The target is the sporulation and cell division protein SsgA from Streptomyces; the sequence used here may be one domain of it.

Target sequence: MSKVITRTVQAQLITRPPATRSLTPALRYDTADPLAVSLVFPAEISLDGEEVAWAFSRDLLAAGLRGPAGEGDVHVCPCGQRRTVVELHAGEGVAVLEFPSAELWAFLRATYDLVPAGAEGALLDLEEGFAALLRGV

Starting sequence of the binder, a minibinder of 81 residues: SKEKVIELVKDAAARLAEKEDLTIDEIEVEIHEGEPRFIEQIVYLRRPDGSELVFNGNTFIEEYPSGTVRVEKIKGEVLKN

The two are predicted to dock like this:
């Protein structure tokens, strides 16, 4: 049975600096997909009127809170002592979102309390799978 | 990322080898990009008596545009006993 952590977070979409637009997307962690987190924009706030989710590495988010980190279409970087920037790259466009770092840390702490770093293999049954294989020899 | 999955599988193999008093001589990694997409890791083990045991672990995956990886399932086979 999977467990899901969902946290609504405060975001500022940077439109034309210094102009911003406030949004309240959600961060989601599902133990059925233990390597990933999702940033979810409900249909009410997305451009297409449909819910949009951006899946990216939990470890990338953790690294991005400490220094610039990026892989593929999601990049995360600290911005001063209390804010963190997340860039979402869609084709030639980019959405630049700024979050309170404390809210991102609180979400990550909750996910790591549930599934510690390096313990994701247990949820994927890696050791038990290999042990069963060896018992058959 | 695929590198994270490779690390997790290597760690699982190492912990199992320690529990079973086996020595890991080598782990070979091959990434299969076709359909199905999977990461194959071939683990070469040695028993205390010097005999060899070889198995693989095939990690079936999906990859998000961000480069992060979701594991669908893992299947293994004994290749040499």
């Amino acid at each position: 049975m999977s467990k899901v952590i969902t946290r609504t977070v405060q975001a500022q979409l940077i439109t034309r600096p210094p102009a911003t637009r406030s949004l309240t997307p959600a961060l989601r962690y599902d133990t059925a997909d233990p390597l990933a987190v999702s940033l979810v924009f409900p249909a009410e706030i997305s451009l297409d009127g449909e819910e949009v989710a951006w899946a990216f590495s939990r470890d990338l988010l953790a690294a991005g809170l400490r220094g610039p980190a990026g892989e593929g279409d999601v990049h995360v970087c600290p911005c001063g002592q209390r804010r963190t920037v997340v860039e979402l790259h869609a084709g030639e466009g980019v959405a630049v979102l700024e979050f309170p770092s404390a809210e991102l840390w609180a979400f990550l702490r909750a996910t790591y309390d549930l599934v510690p770093a390096g313990a994701e293999g247990a949820l994927l049954d890696l050791e038990e799978g290999f042990a069963a294989l060896l018992r058959g020899v | 990322s695929k590198e994270k999955v490779i690390e997790l599988v290597k760690d699982a193999a190492a912990r199992l080898a320690e529990k079973e008093d086996l020595t890991i001589d080598e782990i070979e990694v091959e990434i299969h990009e076709g359909e199905p997409r999977f990461i194959e890791q071939i683990v070469y083990l040695r028993r205390p008596d010097g005999s060899e045991l070889v198995f693989n672990g095939n990690t079936f995956i999906e990859e998000y545009p961000s480069g992060t990886v979701r594991v669908e399932k893992i299947k293994g086979e004994v290749l040499k006993n």

Every structure, contact and binding outcome described here is computed, and none has been measured in an experiment.

The first mutant carries L8M. Applied to this binder, the mutation is predicted to yield a looser binder of the target, and the parent sequence stays as it is. Leu8 sits on helix 1 of the binder, where it makes only slight contact with target residues Leu35, Gly118, Glu120, Gly121 and Leu126. With Met8 the model finds no reliable placement for the binder, so no new contacts can be read. Methionine is also nonpolar but more flexible than leucine, which may make it a less effective filler for this shallow contact.

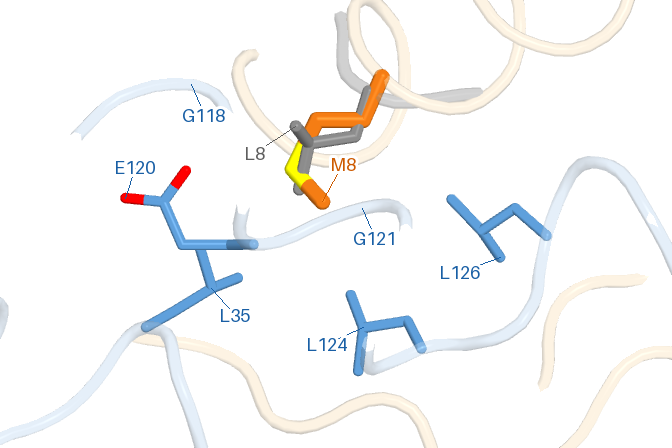
Close-up of L8M, with the old side chain in gray, the new one in orange and target residues Leu35, Gly118, Glu120, Gly121, Leu124 and Leu126 in blue. Each close-up shows one of several predicted models, with close polar atoms joined by dashes; some don't hold up in repeat predictions, and the text doesn't count them.

Computed scoring of R70Y against the target places it far below the parent sequence, which is retained. Arg70 lies on strand 4 of the binder and rests against target Asp33 in a loop. The tyrosine mutant has no dependable modelled position on the target, so what Tyr70 would touch remains unknown. A likely reason for the drop is charge: arginine is positive and suits the negative aspartate, whereas tyrosine is neutral.

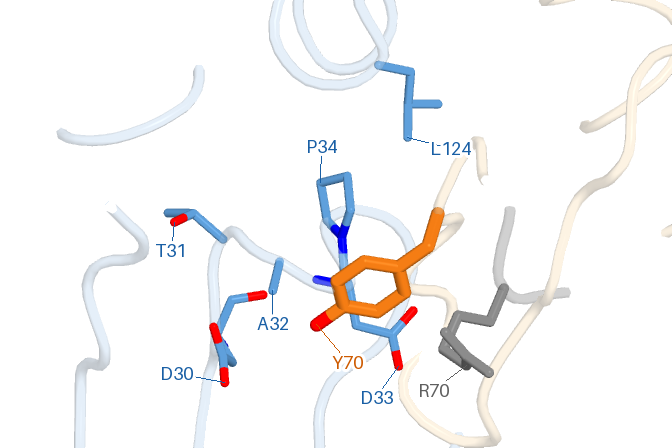
Close-up of R70Y laid onto the earlier design's pose, with target residues Asp30, Thr31, Ala32, Asp33, Pro34 and Leu124 drawn.

The binder is next altered by E77P. Its predicted grip on the target is thereby greatly loosened, and the mutation is not carried forward. Glu77 is on strand 4 and has only a marginal contact with target Leu133, so little direct binding is at stake in the side chain itself. The model gives no trustworthy arrangement for the proline mutant. Proline lacks the backbone N-H that strands use for hydrogen bonding, so the damage probably falls on the binder's own strand rather than on one lost contact.

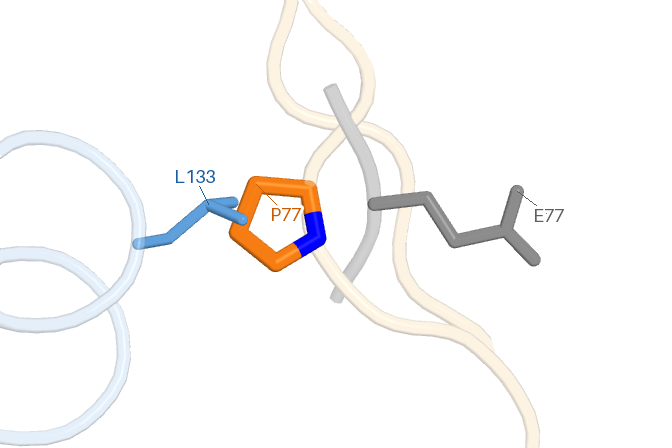
Close-up of E77P laid onto the earlier design's pose, with target residue Leu133 drawn.

R70K, applied to this binder, is predicted to yield a binder of the target equivalent to the parent sequence, which remains the reference. The mutation returns to position 70 on strand 4, where Arg70 contacts target Asp33. Lys70 keeps that same contact. Both side chains are long and positively charged, and this shared character plausibly accounts for the unchanged result next to an acidic residue.

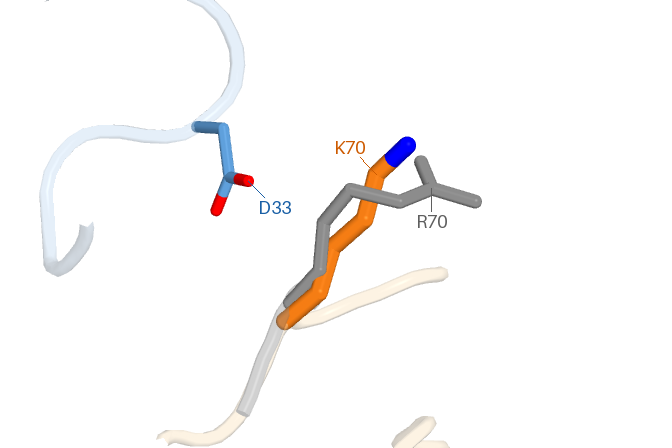
Close-up of R70K, with target residue Asp33 drawn.

Computed scoring of G76W against the target places it above the parent sequence, and the mutant becomes the new parent. Gly76, on strand 4, has no side chain and only grazes target Leu133. Trp76 lies against target Gly129, Phe130 and Leu133, and its side chain hydrogen-bonds to the backbone of target Leu126. Elsewhere, Leu16 of the binder gains contact with target Glu127, and Glu20 with target Leu134. In exchange, Val9 loses its contact with target Phe130, and Ala12 loses those with target Leu126 and Phe130. The gain probably comes from a large aromatic surface meeting a largely nonpolar patch that glycine leaves uncovered.

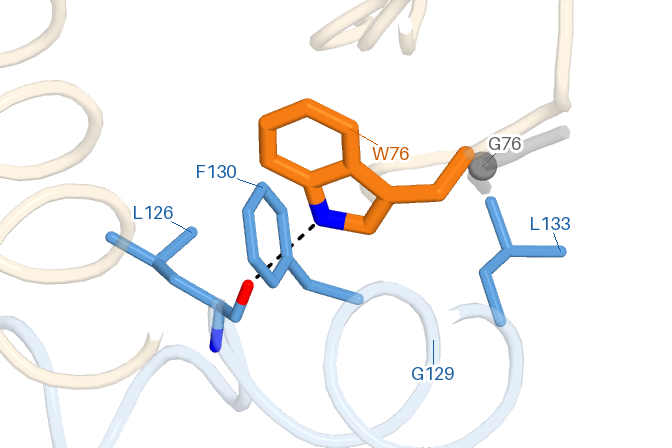
Close-up of G76W, with target residues Leu126, Gly129, Phe130 and Leu133 drawn.

The binder is altered by L16F, now with Trp76 in place. Its predicted grip on the target is thereby loosened, and Leu16 is kept. This residue is on helix 1, where leucine contacts target Glu127, Phe130 and Ala131. Phe16 retains Phe130 and Ala131, gives up Glu127 and reaches target Leu134 instead, while the binder's Ala12 regains contact with target Leu126. The contacts are exchanged rather than simply lost, so they do not fully explain the result; the bulkier ring may fit less well in this part of the helix's contact surface.

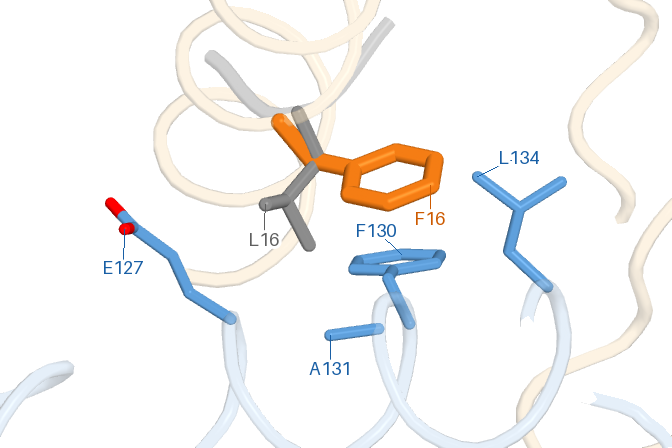
Close-up of L16F in the parent carrying Trp76, with target residues Glu127, Phe130, Ala131 and Leu134 drawn.

A17R, applied to this binder, is predicted to yield a much looser binder of the target, so the parent sequence is unchanged. Ala17 is the next residue along helix 1 and makes only a faint contact with target Phe130. No credible placement emerges for the arginine mutant, and its contacts therefore cannot be described. Arginine is far larger than alanine and carries a charge, and either property could be poorly accommodated at a position where a small nonpolar side chain lies near an aromatic one.

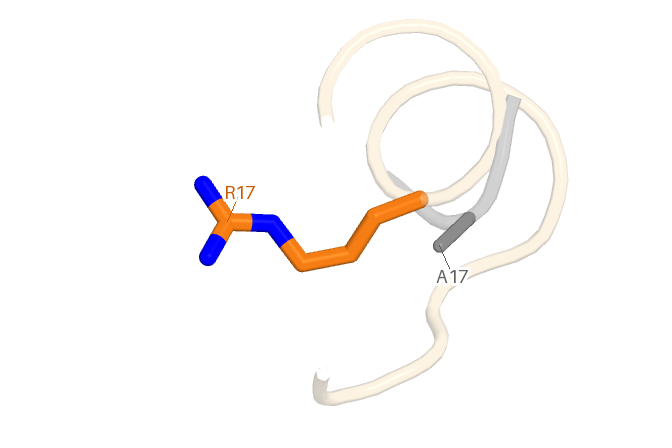
Close-up of A17R laid onto the earlier design's pose, where no target residue is close enough to be drawn.

Computed scoring of L8T against the target places it far below the parent sequence, which is retained. In this parent, Leu8 on helix 1 makes a proper contact with target Leu35. The model cannot place the threonine mutant with confidence, which leaves its interface undefined. Threonine is shorter than leucine and has a polar hydroxyl group, so it probably offers less nonpolar surface to the target leucine.

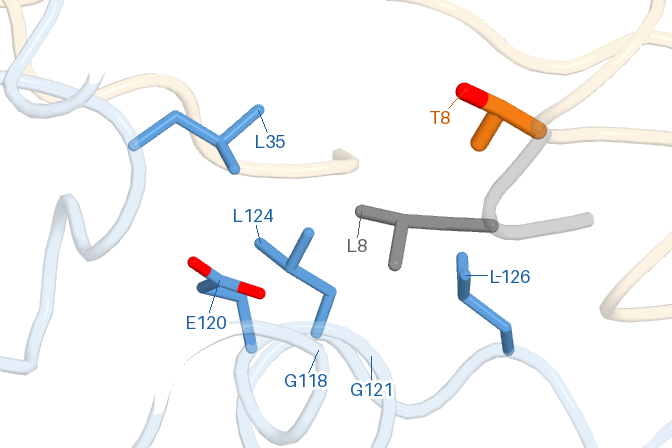
Close-up of L8T laid onto the earlier design's pose, with target residues Leu35, Gly118, Glu120, Gly121, Leu124 and Leu126 drawn.

The binder is altered by V9L. Its predicted grip on the target is thereby loosened, and valine stays at this position. Val9, on helix 1, contacts target Leu126, and Leu9 preserves that contact. The differences appear elsewhere: the binder's Lys4 loses its salt bridge with target Glu120, and Trp76 loses its hydrogen bond to the backbone of target Leu126. The larger leucine may shift the binder enough to cost these two polar interactions, although the model does not show this directly.

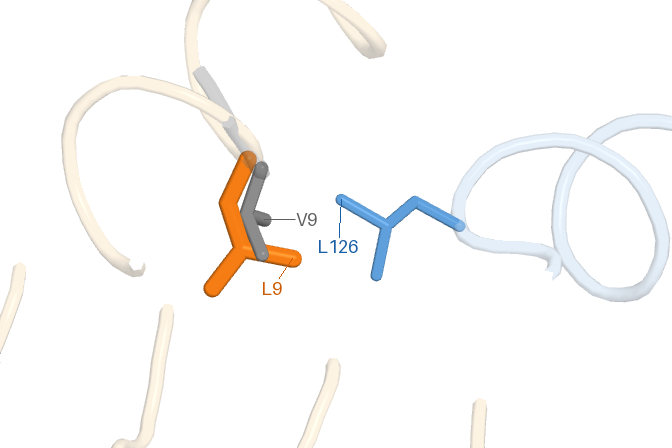
Close-up of V9L, with target residue Leu126 drawn.

L8Q, applied to this binder, is predicted to yield a far looser binder of the target, and the parent sequence again stands. The leucine at this helix 1 position touches target Leu35, a nonpolar partner. As the glutamine mutant receives no firm modelled position, its new contacts are unknown. Glutamine is similar to leucine in length but ends in a polar amide, which suggests that length alone does not satisfy this site.

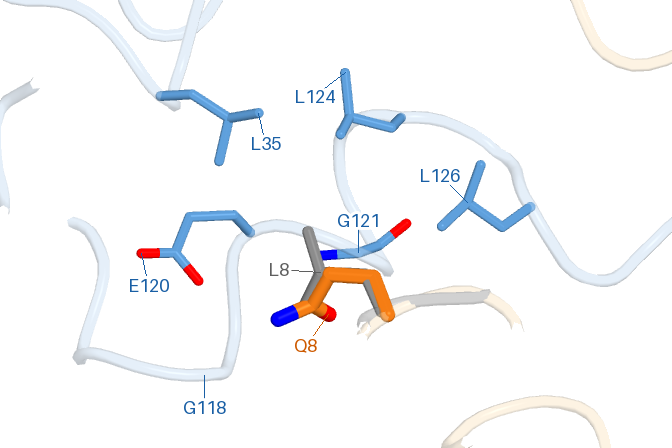
Close-up of L8Q laid onto the earlier design's pose, with target residues Leu35, Gly118, Glu120, Gly121, Leu124 and Leu126 drawn.

Computed scoring of E20N against the target places it above the parent sequence, and Asn20 is carried forward. Glu20 is on helix 1 and contacts target Leu134. Asn20 makes the same contact, and no other contact changes, so the interface map does not explain the improvement. One plausible contribution is the removal of a negative charge from beside a nonpolar leucine, on a target whose nearby loop also holds acidic residues.

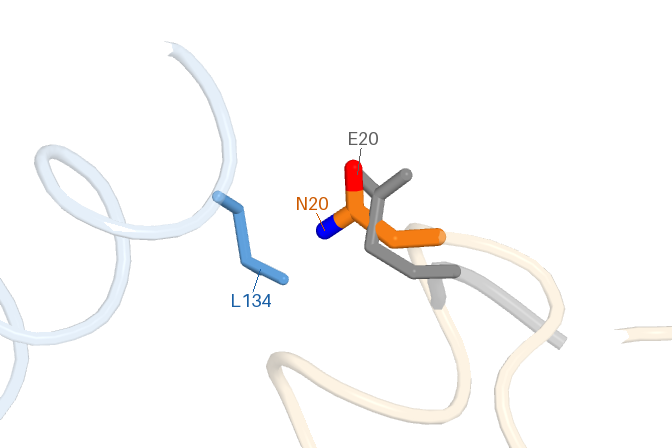
Close-up of E20N, with target residue Leu134 drawn.

The binder is altered by N56R. Its predicted grip on the target is thereby kept as it was, and the parent sequence, now with Trp76 and Asn20, is not replaced. Asn56 is on strand 3 and has no lasting contact with the target; neither does Arg56. The added length and positive charge apparently find no partner on the target, which fits the neutral outcome.

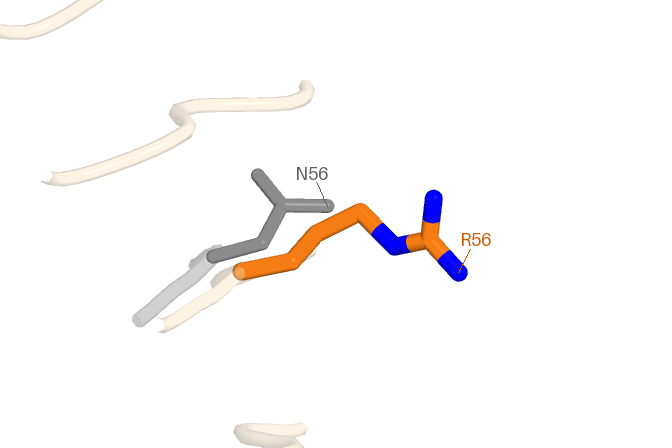
Close-up of N56R, where no target residue is close enough to be drawn.

Q41F, applied to this binder, is predicted to yield a much looser binder of the target, and it is set aside. Gln41 is on strand 2, away from the target, and Phe41 does not reach the target either. The effect must therefore be indirect. In the modelled mutant, the binder's Lys4 loses its salt bridge with target Glu120, Ser66 its contact with target Val74, and Arg70 its contact with target Asp33, while Lys73 gains target Asp125. A large aromatic side chain replacing a polar one may disturb the binder's own packing.

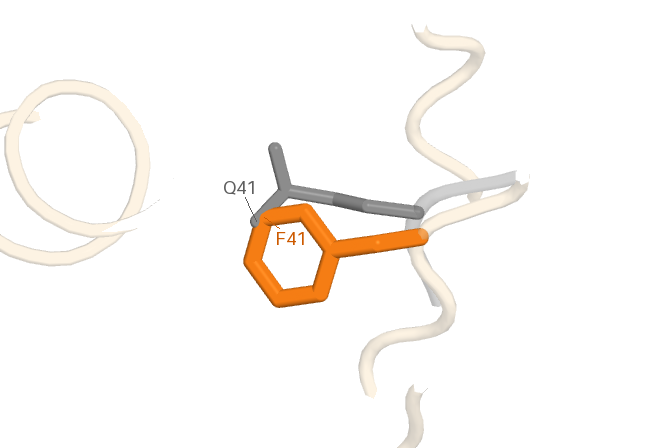
Close-up of Q41F, with the old binder laid onto the new pose and no target residue close enough to be drawn.

Computed scoring of G57A against the target places it far below the parent sequence, which is retained. Gly57 is on strand 3 and, like Ala57, has no steady contact with the target. Elsewhere, the binder's Leu22 gains target Leu134 and Leu45 gains target Phe130, while Ala13 loses Phe130. These changes do not account for so large a drop. Glycine allows backbone shapes that alanine resists, so a strain within the binder is possible but not shown.

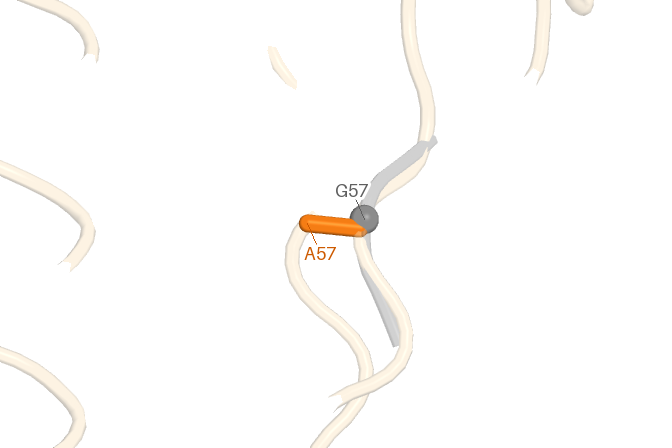
Close-up of G57A, where no target residue is close enough to be drawn.

The binder is altered by T59V. Its predicted grip on the target is thereby loosened, and Thr59 is kept. This strand 3 residue has no steady contact with the target before or after the mutation. The modelled losses lie at a distance: the binder's Lys4 no longer forms its salt bridge with target Glu120, and Ser66 no longer touches target Val74. Valine is close to threonine in size but lacks its hydroxyl group, so a lost polar interaction inside the binder is one possible cause.

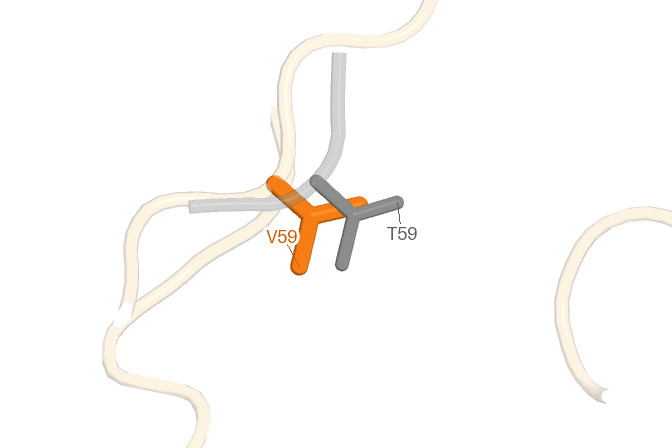
Close-up of T59V, where no target residue is close enough to be drawn.

L8F, applied to this binder, is predicted to yield a tighter binder of the target, and the mutant becomes the parent sequence. In the preceding parent, Leu8 on helix 1 only brushes target Leu35, Gly118, Gly121, Leu124 and Leu126. Phe8 makes fuller contact with target Gly118, Glu120 and Gly121. Lys19 of the binder also gains a salt bridge with target Glu127, Leu22 gains target Leu134, and Val78 gains target Val137. Against this, Ala12 loses Glu127, Ala13 loses Phe130, and Trp76 loses Gly129. The larger nonpolar ring probably covers this loop surface better than leucine does.

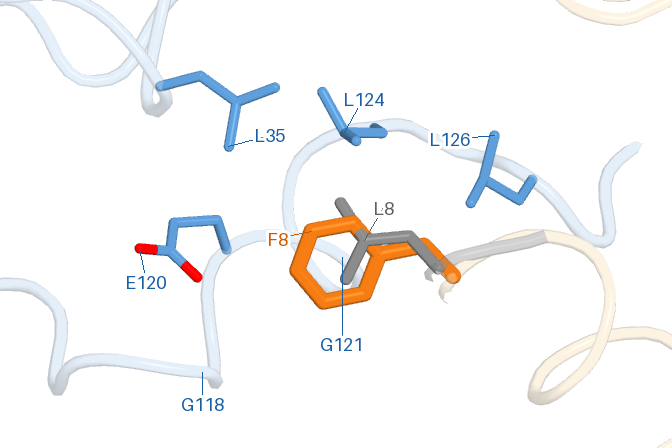
Close-up of L8F, with target residues Leu35, Gly118, Glu120, Gly121, Leu124 and Leu126 drawn.

Computed scoring of L16F against the target, now in the parent with Phe8, places it below the parent sequence, and Leu16 remains. Leu16 contacts target Glu127 and Phe130 from helix 1. Phe16 keeps Phe130, loses Glu127 and gains Leu134, while the binder's Ala12 gains Glu127. As in the earlier background, the exchange of contacts gives no full explanation, but the extra bulk of phenylalanine again seems poorly suited to this position.

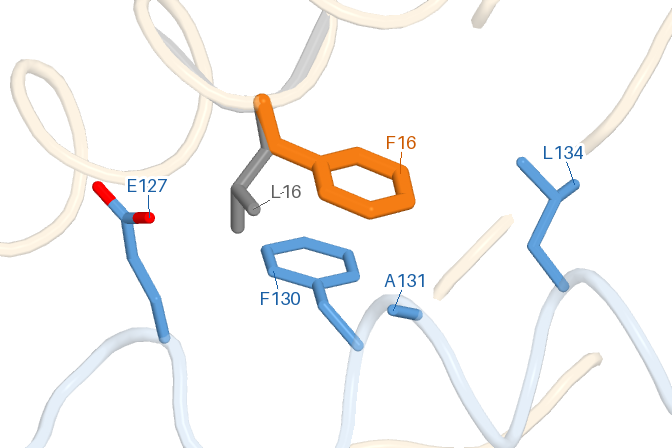
Close-up of L16F in the parent carrying Phe8, with target residues Glu127, Phe130, Ala131 and Leu134 drawn.

The best design overall is the parent sequence carrying G76W, E20N and L8F, and it is predicted to bind far better than the starting sequence.

Final sequence of the binder: SKEKVIEFVKDAAARLAEKNDLTIDEIEVEIHEGEPRFIEQIVYLRRPDGSELVFNGNTFIEEYPSGTVRVEKIKWEVLKN

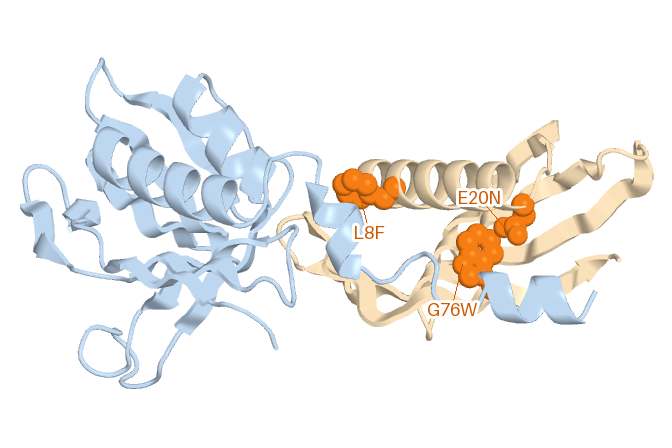
The whole final complex, with the target in pale blue, the binder in pale orange and the side chains that differ from the start shown as orange spheres.

For this target, the predictions favor a binder that covers the nonpolar surface around Leu126, Phe130, Leu133, Leu134 and Val137 while placing positive charges opposite its acidic residues. On helix 1, position 8 favors a large nonpolar side chain: phenylalanine is predicted to be better than leucine, methionine worse, and the polar threonine and glutamine much worse. Position 9 favors valine over leucine, and position 16 favors leucine over phenylalanine in both backgrounds tried, so added bulk is not helpful everywhere. Position 17 favors alanine over arginine. At position 20 asparagine is preferred to glutamate, though the contacts leave the reason open.

On strand 4, position 76 favors tryptophan over glycine, in keeping with its broad contact near target Phe130 and its hydrogen bond to the backbone of target Leu126. Position 70 accepts arginine or lysine but not tyrosine, which points to a positive charge facing target Asp33. Proline at position 77 is best avoided.

Other parts of the final modelled interface are untested by mutation and are therefore sensible to preserve rather than proven essential. Lys4 forms salt bridges with target Asp59 and Glu120, and Arg15 and Lys19 do so with target Glu127. Phe55 covers target Phe130, Leu133 and Leu134; Tyr64 hydrogen-bonds to target Asp33; and Ser66 hydrogen-bonds to the backbone of target Ala55, while its own backbone hydrogen-bonds to target Asp73.

Finally, lack of contact with the target does not make a position free to change. N56R is predicted to be neutral, but Q41F and G57A are strongly unfavorable and T59V is unfavorable. The predictions therefore favor keeping glutamine, glycine and threonine at these three positions, probably because they support the shape that presents the interface.